Interviewer: Which part of the target, a polynucleotide kinase from Chitinophagaceae, does this 63-residue minibinder cover?

Target: MQKYVLLDIDGVMVPASGWKPVELHPDGFYMFNRLAQKNLGRILMETGASVILTTTHRGRYKNDEWREVFRRRFQFAVNVQTIDDVYPKVIARKSFIPQPGTVTCIDSGSKKREHSRFCDVVGWLAMYGENRYVIIDDDTSLDALPAAVKRRWVKTSPAIGLNDEAAEKALTILNEF

Starting binder: MEKEVEKFTEETLKKIGFIMPEYADKEATRKLLEKLVEEVINEGEEVSIPNIVIDFWLEIRSR

In silico complex, binder last:
Amino acid sequence: MQKYVLLDIDGVMVPASGWKPVELHPDGFYMFNRLAQKNLGRILMETGASVILTTTHRGRYKNDEWREVFRRRFQFAVNVQTIDDVYPKVIARKSFIPQPGTVTCIDSGSKKREHSRFCDVVGWLAMYGENRYVIIDDDTSLDALPAAVKRRWVKTSPAIGLNDEAAEKALTILNEF
Amino acid sequence: MEKEVEKFTEETLKKIGFIMPEYADKEATRKLLEKLVEEVINEGEEVSIPNIVIDFWLEIRSR
């Protein structure tokens, strides 16, 4: 039984600050908030979970590069993949005829599907939803998740991120069966 | 072609069982999944189970 943390960065590892610019690590990516970093480190060490990045930043680096980004901050190897690597490309890109400048989505019987956090998560769950997982994310599009999935979502406040309370919820979710 | 629709429908039903268990044992679920799979195949596209699951949930939410 594998364990997974579906992890956002903005509003989770890098909370919003109204007056303070986001500090950069020497490698050019954001410093993680110290409390959030401690808490994620604890979650990963106690559970052995793998990280699945859902962040909008996920396209900046390949998986090996993301692993180094995390290793530099955590001082231990973190098993990191982006959600794109385990989620097949939307087939609609072959059959979708977009207007110029639009994001590619499949045309369905409802409104055109967008590459939202919600769709990324549901698509991943169709492949891996039988495993233990927690979703740590502030994105309100996740309010649309199926009820059984939403119980595994630790919704963060974007100004606060992965604090002690959120971390305890995440640990409870990952350890319960 | 009928066997292909049945194959993907059954595979998708298993995923529904993990994500949306309240829908797993409903005849209406099977019928909707069959329709969604048929639509993809009839358009000459490769079936993607994740996309069928997404389309299923979006349809259910819209009702």
């Amino acid at each position: 039984m594998q364990k997974y943390v579906l992890l956002d960065i903005d509003g989770v590892m890098v909370p919003a600050s109204g007056w303070k610019p986001v500090e950069l690590h020497p490698d050019g990516f954001y410093m993680f908030n110290r409390l959030a970093q401690k808490n994620l480190g604890r979650i990963l060490m106690e559970t052995g979970a793998s990280v699945i990045l859902t962040t909008t930043h996920r396209g900046r680096y390949k998986n090996d590069e993301w692993r180094e980004v995390f290793r530099r901050r955590f001082q231990f190897a973190v098993n990191v993949q982006t959600i794109d690597d385990v989620y097949p490309k939307v087939i609609a890109r072959k059959s979708f005829i977009p207007q110029p400048g639009t994001v590619t989505c499949i045309d369905s019987g409802s409104k055109k599907r967008e590459h939202s956090r919600f769709c990324d998560v549901v698509g991943w769950l169709a492949m891996y939803g039988e495993n233990r997982y927690v979703i740590i994310d502030d994105d309100t599009s996740l309010d649309a998740l199926p009820a059984a999935v939403k119980r595994r979502w630790v919704k963060t406040s974007p100004a606060i991120g992965l604090n002690d309370e959120a971390a305890e919820k995440a640990l409870t979710i990952l350890n319960e069966f | 072609m009928e066997k292909e629709v049945e194959k993907f429908t059954e595979e998708t039903l298993k995923k529904i069982g993990f994500i949306m268990p309240e829908y797993a044992d409903k005849e209406a679920t099977r019928k909707l999944l069959e329709k969604l799979v048929e639509e993809v195949i009839n358009e000459g596209e490769e079936v993607s189970i994740p996309n069928i699951v997404i389309d299923f949930w979006l349809e259910i939410r819209s009702r």

Designer: A largely nonpolar patch on the target's helix from F118 to M127 and the nearby stretch from A144 to V149, with charged R113 and E130 at its edges. The binder meets it mainly through helices 1 and 3. Every structure and effect here comes from a computer prediction, not a measurement.

Interviewer: What happens with E45S+N51W+I54S?

Designer: It scores far below the starting design, which remains the baseline. The binder's S45 and W51 find new contacts, but I54, in helix 3, had nestled against the target's C119, V122 and G123, and serine touches only C105. Losing that hydrophobic fit is a plausible cause, though three mutations share the result.

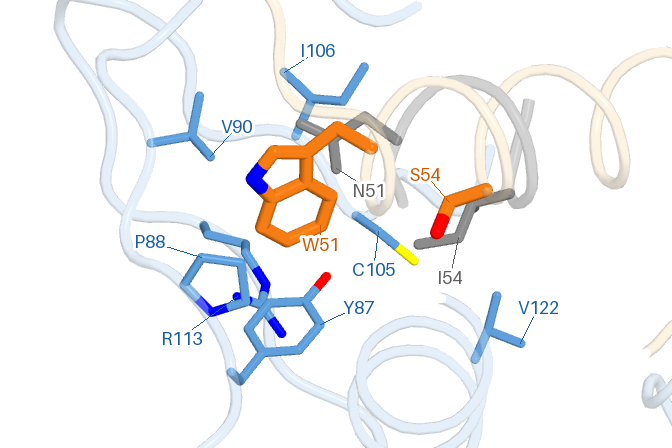
N51W and I54S near the target's V90, C105 and I106, with old side chains gray, new ones orange and target residues blue. These views use one predicted model apiece and draw its polar contacts as dashes; the text follows the consensus of the predictions, so the two can differ.

Interviewer: And K15I+V47S+N51M?

Designer: The modelled interaction gets weaker. The binder's I15 still meets the target's A126, and loop residue S47 gains a backbone hydrogen bond to I91. But the binder moves, position 51 lets go of the target's V90, and L58 comes away from F118.

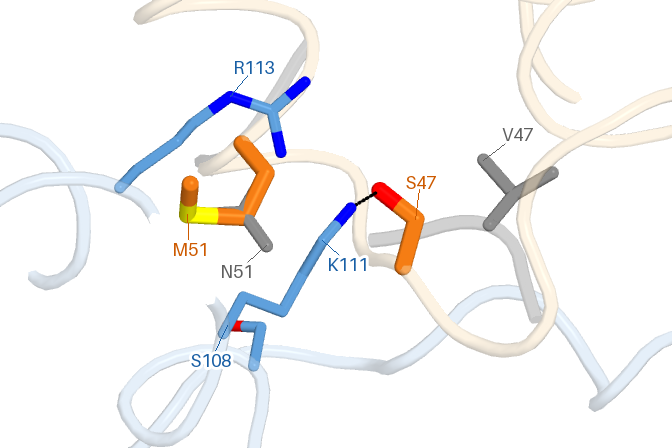
N51M and V47S near the target's S108, K111 and R113, with the old binder overlaid on the new pose.

Interviewer: What about F18W+E45D+R61N?

Designer: It scores level with the baseline, so we don't keep it. In helix 1, tryptophan covers the target's G129 as well as E130, while position 61 loses A144 and the binder resettles. A gain and a loss may be cancelling.

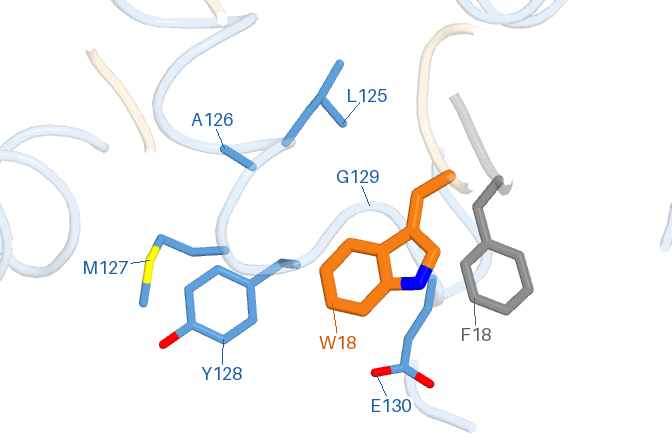
F18W beside the target's G129 and E130.

Interviewer: What does D55R do alone?

Designer: It is expected to hurt badly. The binder's D55, in helix 3, forms a salt bridge with the target's R113. With arginine there, no reliable placement emerges, perhaps because two positive charges would face each other.

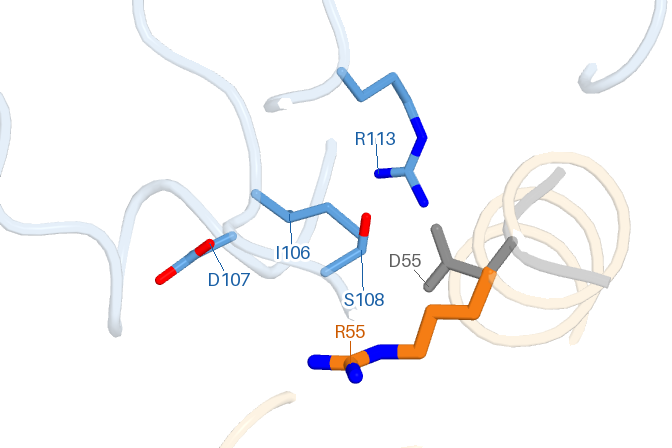
D55R near the target's R113, with the variant overlaid on the earlier pose.

Interviewer: How does K15R fare?

Designer: It is predicted to bind more tightly and becomes the baseline. Lysine in helix 1 simply rested against the target's A126. Arginine keeps that contact, reaches M127 and hydrogen-bonds to the backbone of A126. Its guanidinium group suits a backbone carbonyl, which probably outweighs the binder's P50 slipping off A126.

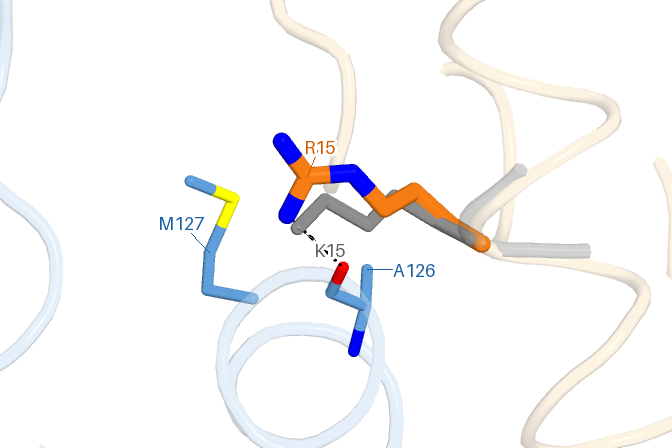
K15R beside the target's A126 and M127.

Interviewer: What does S48N+W57V+R61Q do on top of that?

Designer: The modelled interaction gets stronger, and all three carry forward. In helix 3, W57 lay against the target's F118, L145 and P146 and hydrogen-bonded to the backbone of A144. Valine retains only P146, but Q61 now supplies a bond to that backbone. The binder reseats, its I19 reaching P146 and its N48 grazing K89. Less bulk may allow a better fit, though no mutation can be credited individually.

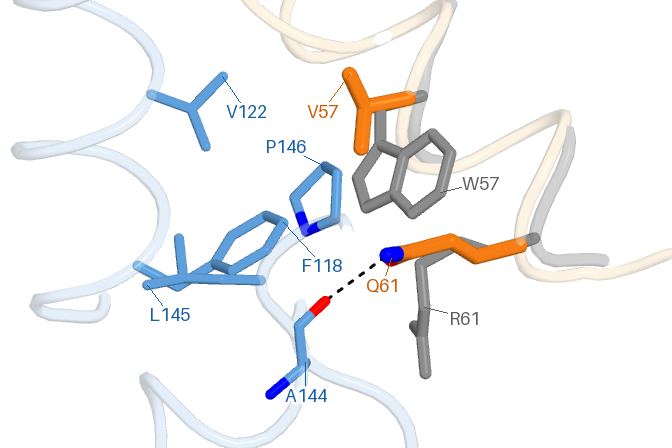
W57V and R61Q near the target's F118, A144 and P146, with the old binder overlaid on the new pose.

Interviewer: And N48L?

Designer: It is predicted to be harmless but no help, so asparagine stays. Leucine in this loop makes fuller contact with the target's K89, which apparently adds little.

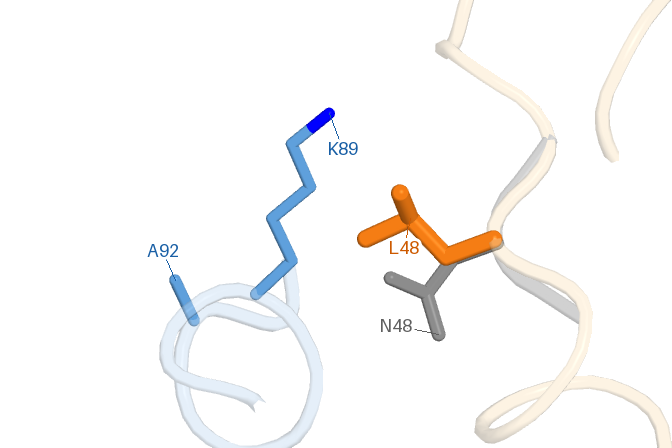
N48L near the target's K89 and A92, with the old binder overlaid on the new pose.

Interviewer: What comes of M20I+E39D+D55M?

Designer: It scores far below the baseline, with no dependable binding position. The binder's M20, in a loop, had leaned on the target's P146. E39 had no lasting contact, and D55 by now only brushes R93 and F96, so a broken salt bridge is not the explanation. Branched isoleucine may fit poorly at 20, but the cause is unresolved.

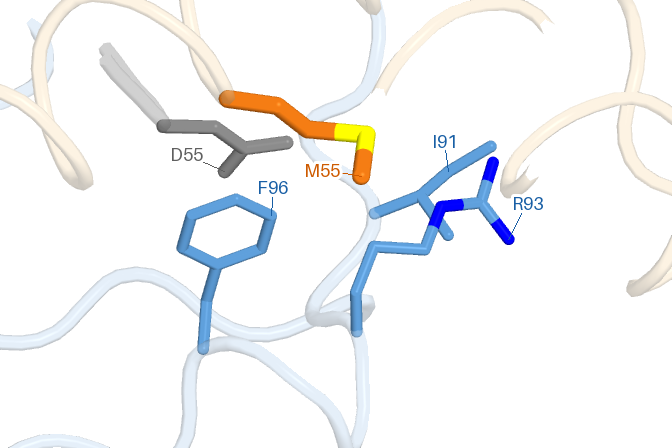
D55M near the target's R93 and F96, with the variant overlaid on the earlier pose.

Interviewer: What about N42K?

Designer: The modelled interaction is essentially unchanged, and the baseline stands. Neither side chain at this helix 2 position stays in touch with the target.

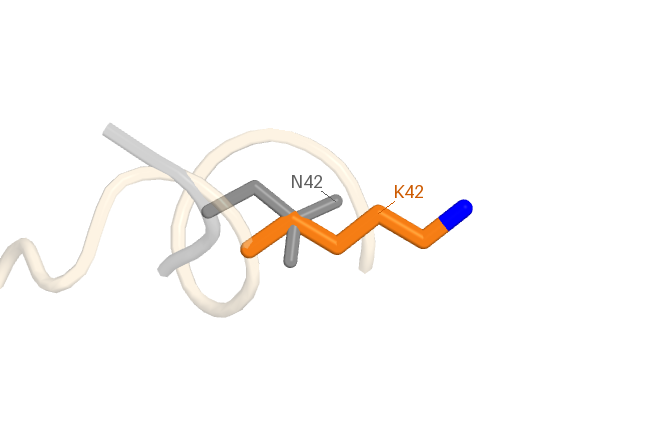
N42K, with no target residue close enough to draw.

Interviewer: And E2S+G17K+V40T?

Designer: That step is expected to help, and it becomes the baseline. None of the new side chains holds onto the target, and position 40, in helix 2, gives up a faint contact with R93. The effect looks indirect: the binder shifts, its I19 leaves P146, and its loop residue E45 forms a salt bridge with the target's R113. The contacts don't reveal which mutation drives this.

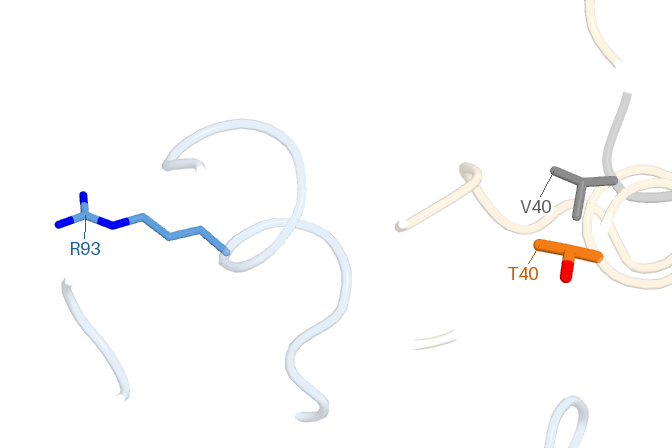
V40T near the target's R93.

Interviewer: How does F18N+P21I+Q61L do?

Designer: It is predicted to be very harmful, leaving no credible docked arrangement. The binder loses the ring that covers the target's G129 and E130, the loop proline against A148, and the amide that bonds to A144's backbone. Any of these could matter.

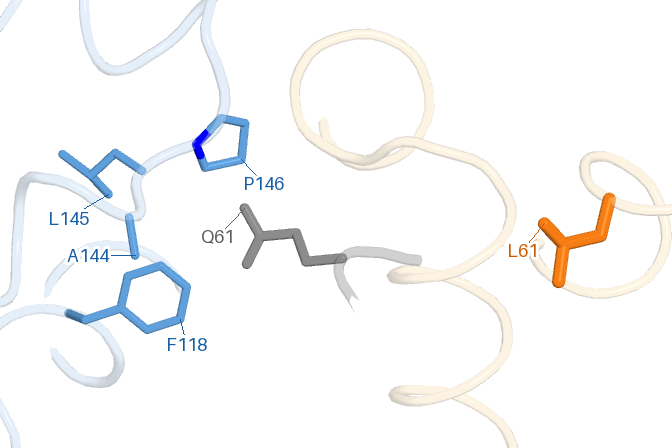
Q61L near the target's F118 and A144, with the variant overlaid on the earlier pose.

Interviewer: What about N48L+V53L+Q61R?

Designer: The modelled interaction gets much weaker. The binder's L48 meets A92, R93 and F96, L53 still touches A126, and R61 lies against F118 and A144 without glutamine's hydrogen bond. As the binder moves, R15 gains a salt bridge with the target's E130, but the E45–R113 bridge breaks. N48L was neutral earlier, so suspicion falls more on the two helix 3 mutations.

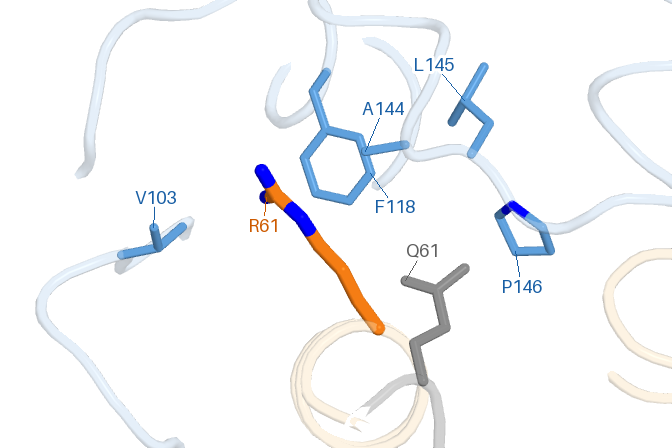
Q61R near the target's F118 and A144.

Interviewer: And I54F by itself?

Designer: It scores far below the baseline. The ring keeps the target's V122 and G123 but trades C119 for I91 and C105. The binder is displaced, its R15, E45 and P50 losing their contacts with A126, R113 and Y87, respectively. Together with the serine variant, this suggests a site that needs a hydrophobic side chain of isoleucine's size and shape.

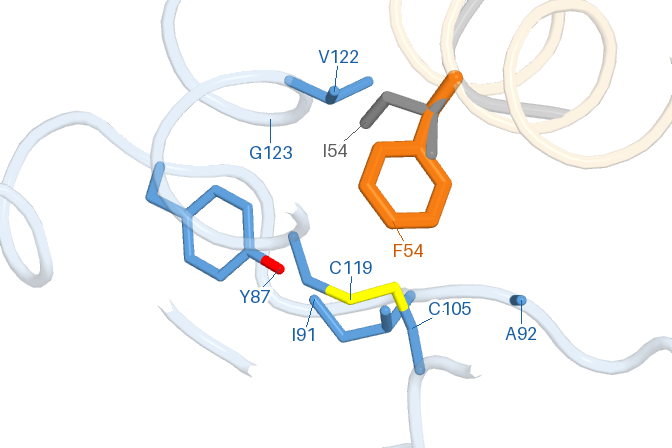
I54F near the target's C105, C119 and V122, with the old binder overlaid on the new pose.

Interviewer: What does F18L do?

Designer: It is predicted to bind more weakly. Leucine keeps the target's E130 but misses G129, and the E45–R113 bridge disappears, despite added contacts from the binder's I19 and V57. A flat ring probably lies better over glycine's exposed backbone, consistent with tryptophan being tolerated earlier.

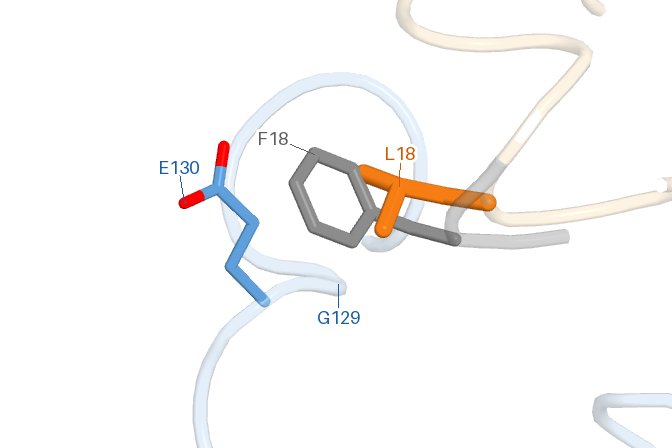
F18L beside the target's G129 and E130.

Interviewer: And E43K+N51A+D55P?

Designer: That is expected to hurt. The binder's K43 stays clear of the target, while A51 and P55 only skim V90 and F96. Proline may distort helix 3, since it cannot donate a backbone hydrogen bond. The binder repositions, gaining a salt bridge from E46 to the target's K89 but losing E45's to R113.

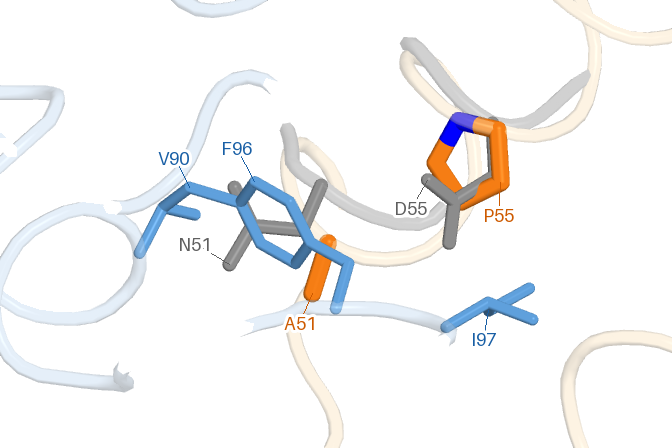
N51A and D55P near the target's V90 and F96, with the old binder overlaid on the new pose.

Interviewer: How about E45V+N48H+V57A?

Designer: It scores below the baseline. Valine cannot pair with the target's R113, H48 only grazes V90, and A57 meets F118 instead of P146. The binder slides, and its Q61 loses the bond to A144. The missing polar links are likely contributors.

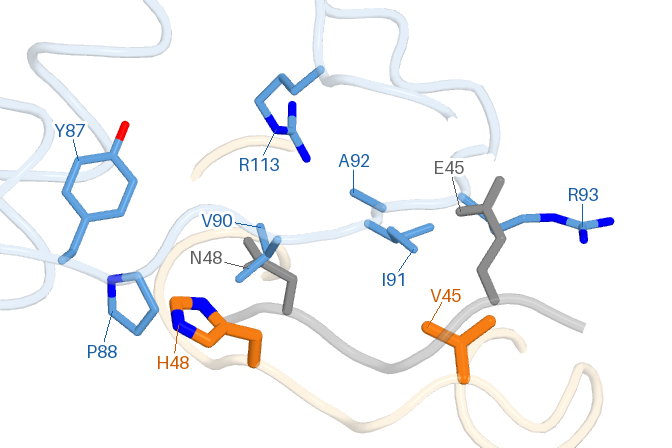
E45V and N48H near the target's V90, R93 and R113.

Interviewer: And F18Y+I19A+E43R?

Designer: The modelled interaction gets far weaker. The binder's Y18 keeps both ring contacts and adds a hydrogen bond to the target's E130, while R43 touches nothing consistently. Alanine, however, only just reaches L125, where I19 sat firmly, and the E45–R113 and V57–P146 contacts vanish. Lost hydrophobic bulk at 19 is a likely cause, though it is not isolated.

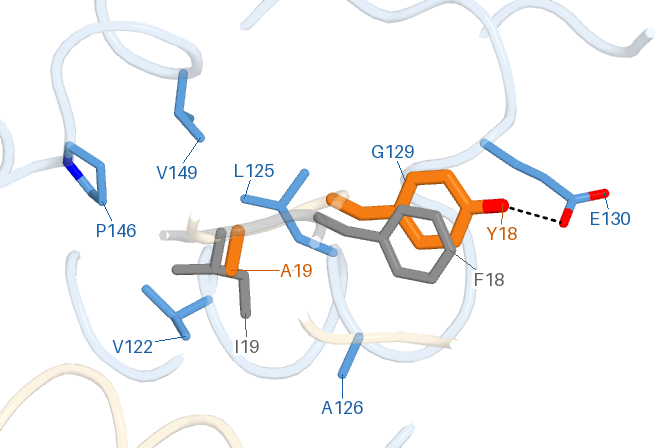
F18Y and I19A near the target's L125, G129 and E130.

Interviewer: Which design comes out best overall?

Designer: The one carrying E2S+K15R+G17K+V40T+S48N+W57V+R61Q. It scores far above the start, and its interface is predicted with confidence.

Final binder: MSKEVEKFTEETLKRIKFIMPEYADKEATRKLLEKLVEETINEGEEVNIPNIVIDFVLEIQSR

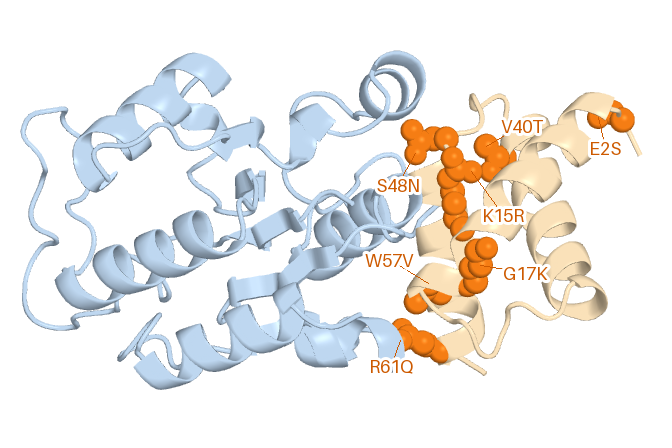
The final complex, with the target pale blue, the binder pale orange and side chains that differ from the start as orange spheres.

Interviewer: So what does this target want from a binder?

Designer: The predictions favor a closely fitted nonpolar center: the binder's I54 against the target's C119, V122 and G123, I19 against L125, and an aromatic ring at 18 over G129 and E130. Around these, P50, V53 and L58 cover the same target helix, while M20, V57 and P21 cover P146 and A148.

At the edges, they favor arginine at 15 and glutamine at 61, bonding to the backbones of the target's A126 and A144, and an acid near R113, finally E45. That bridge is missing from many weaker variants, though it may partly be a sign of good seating.

They argue against an aromatic at 54, leucine at 18 and arginine at 55 and, less certainly, against serine at 54, alanine at 19 and proline at 55. Extra peripheral contacts seldom seem to compensate for disturbing the center.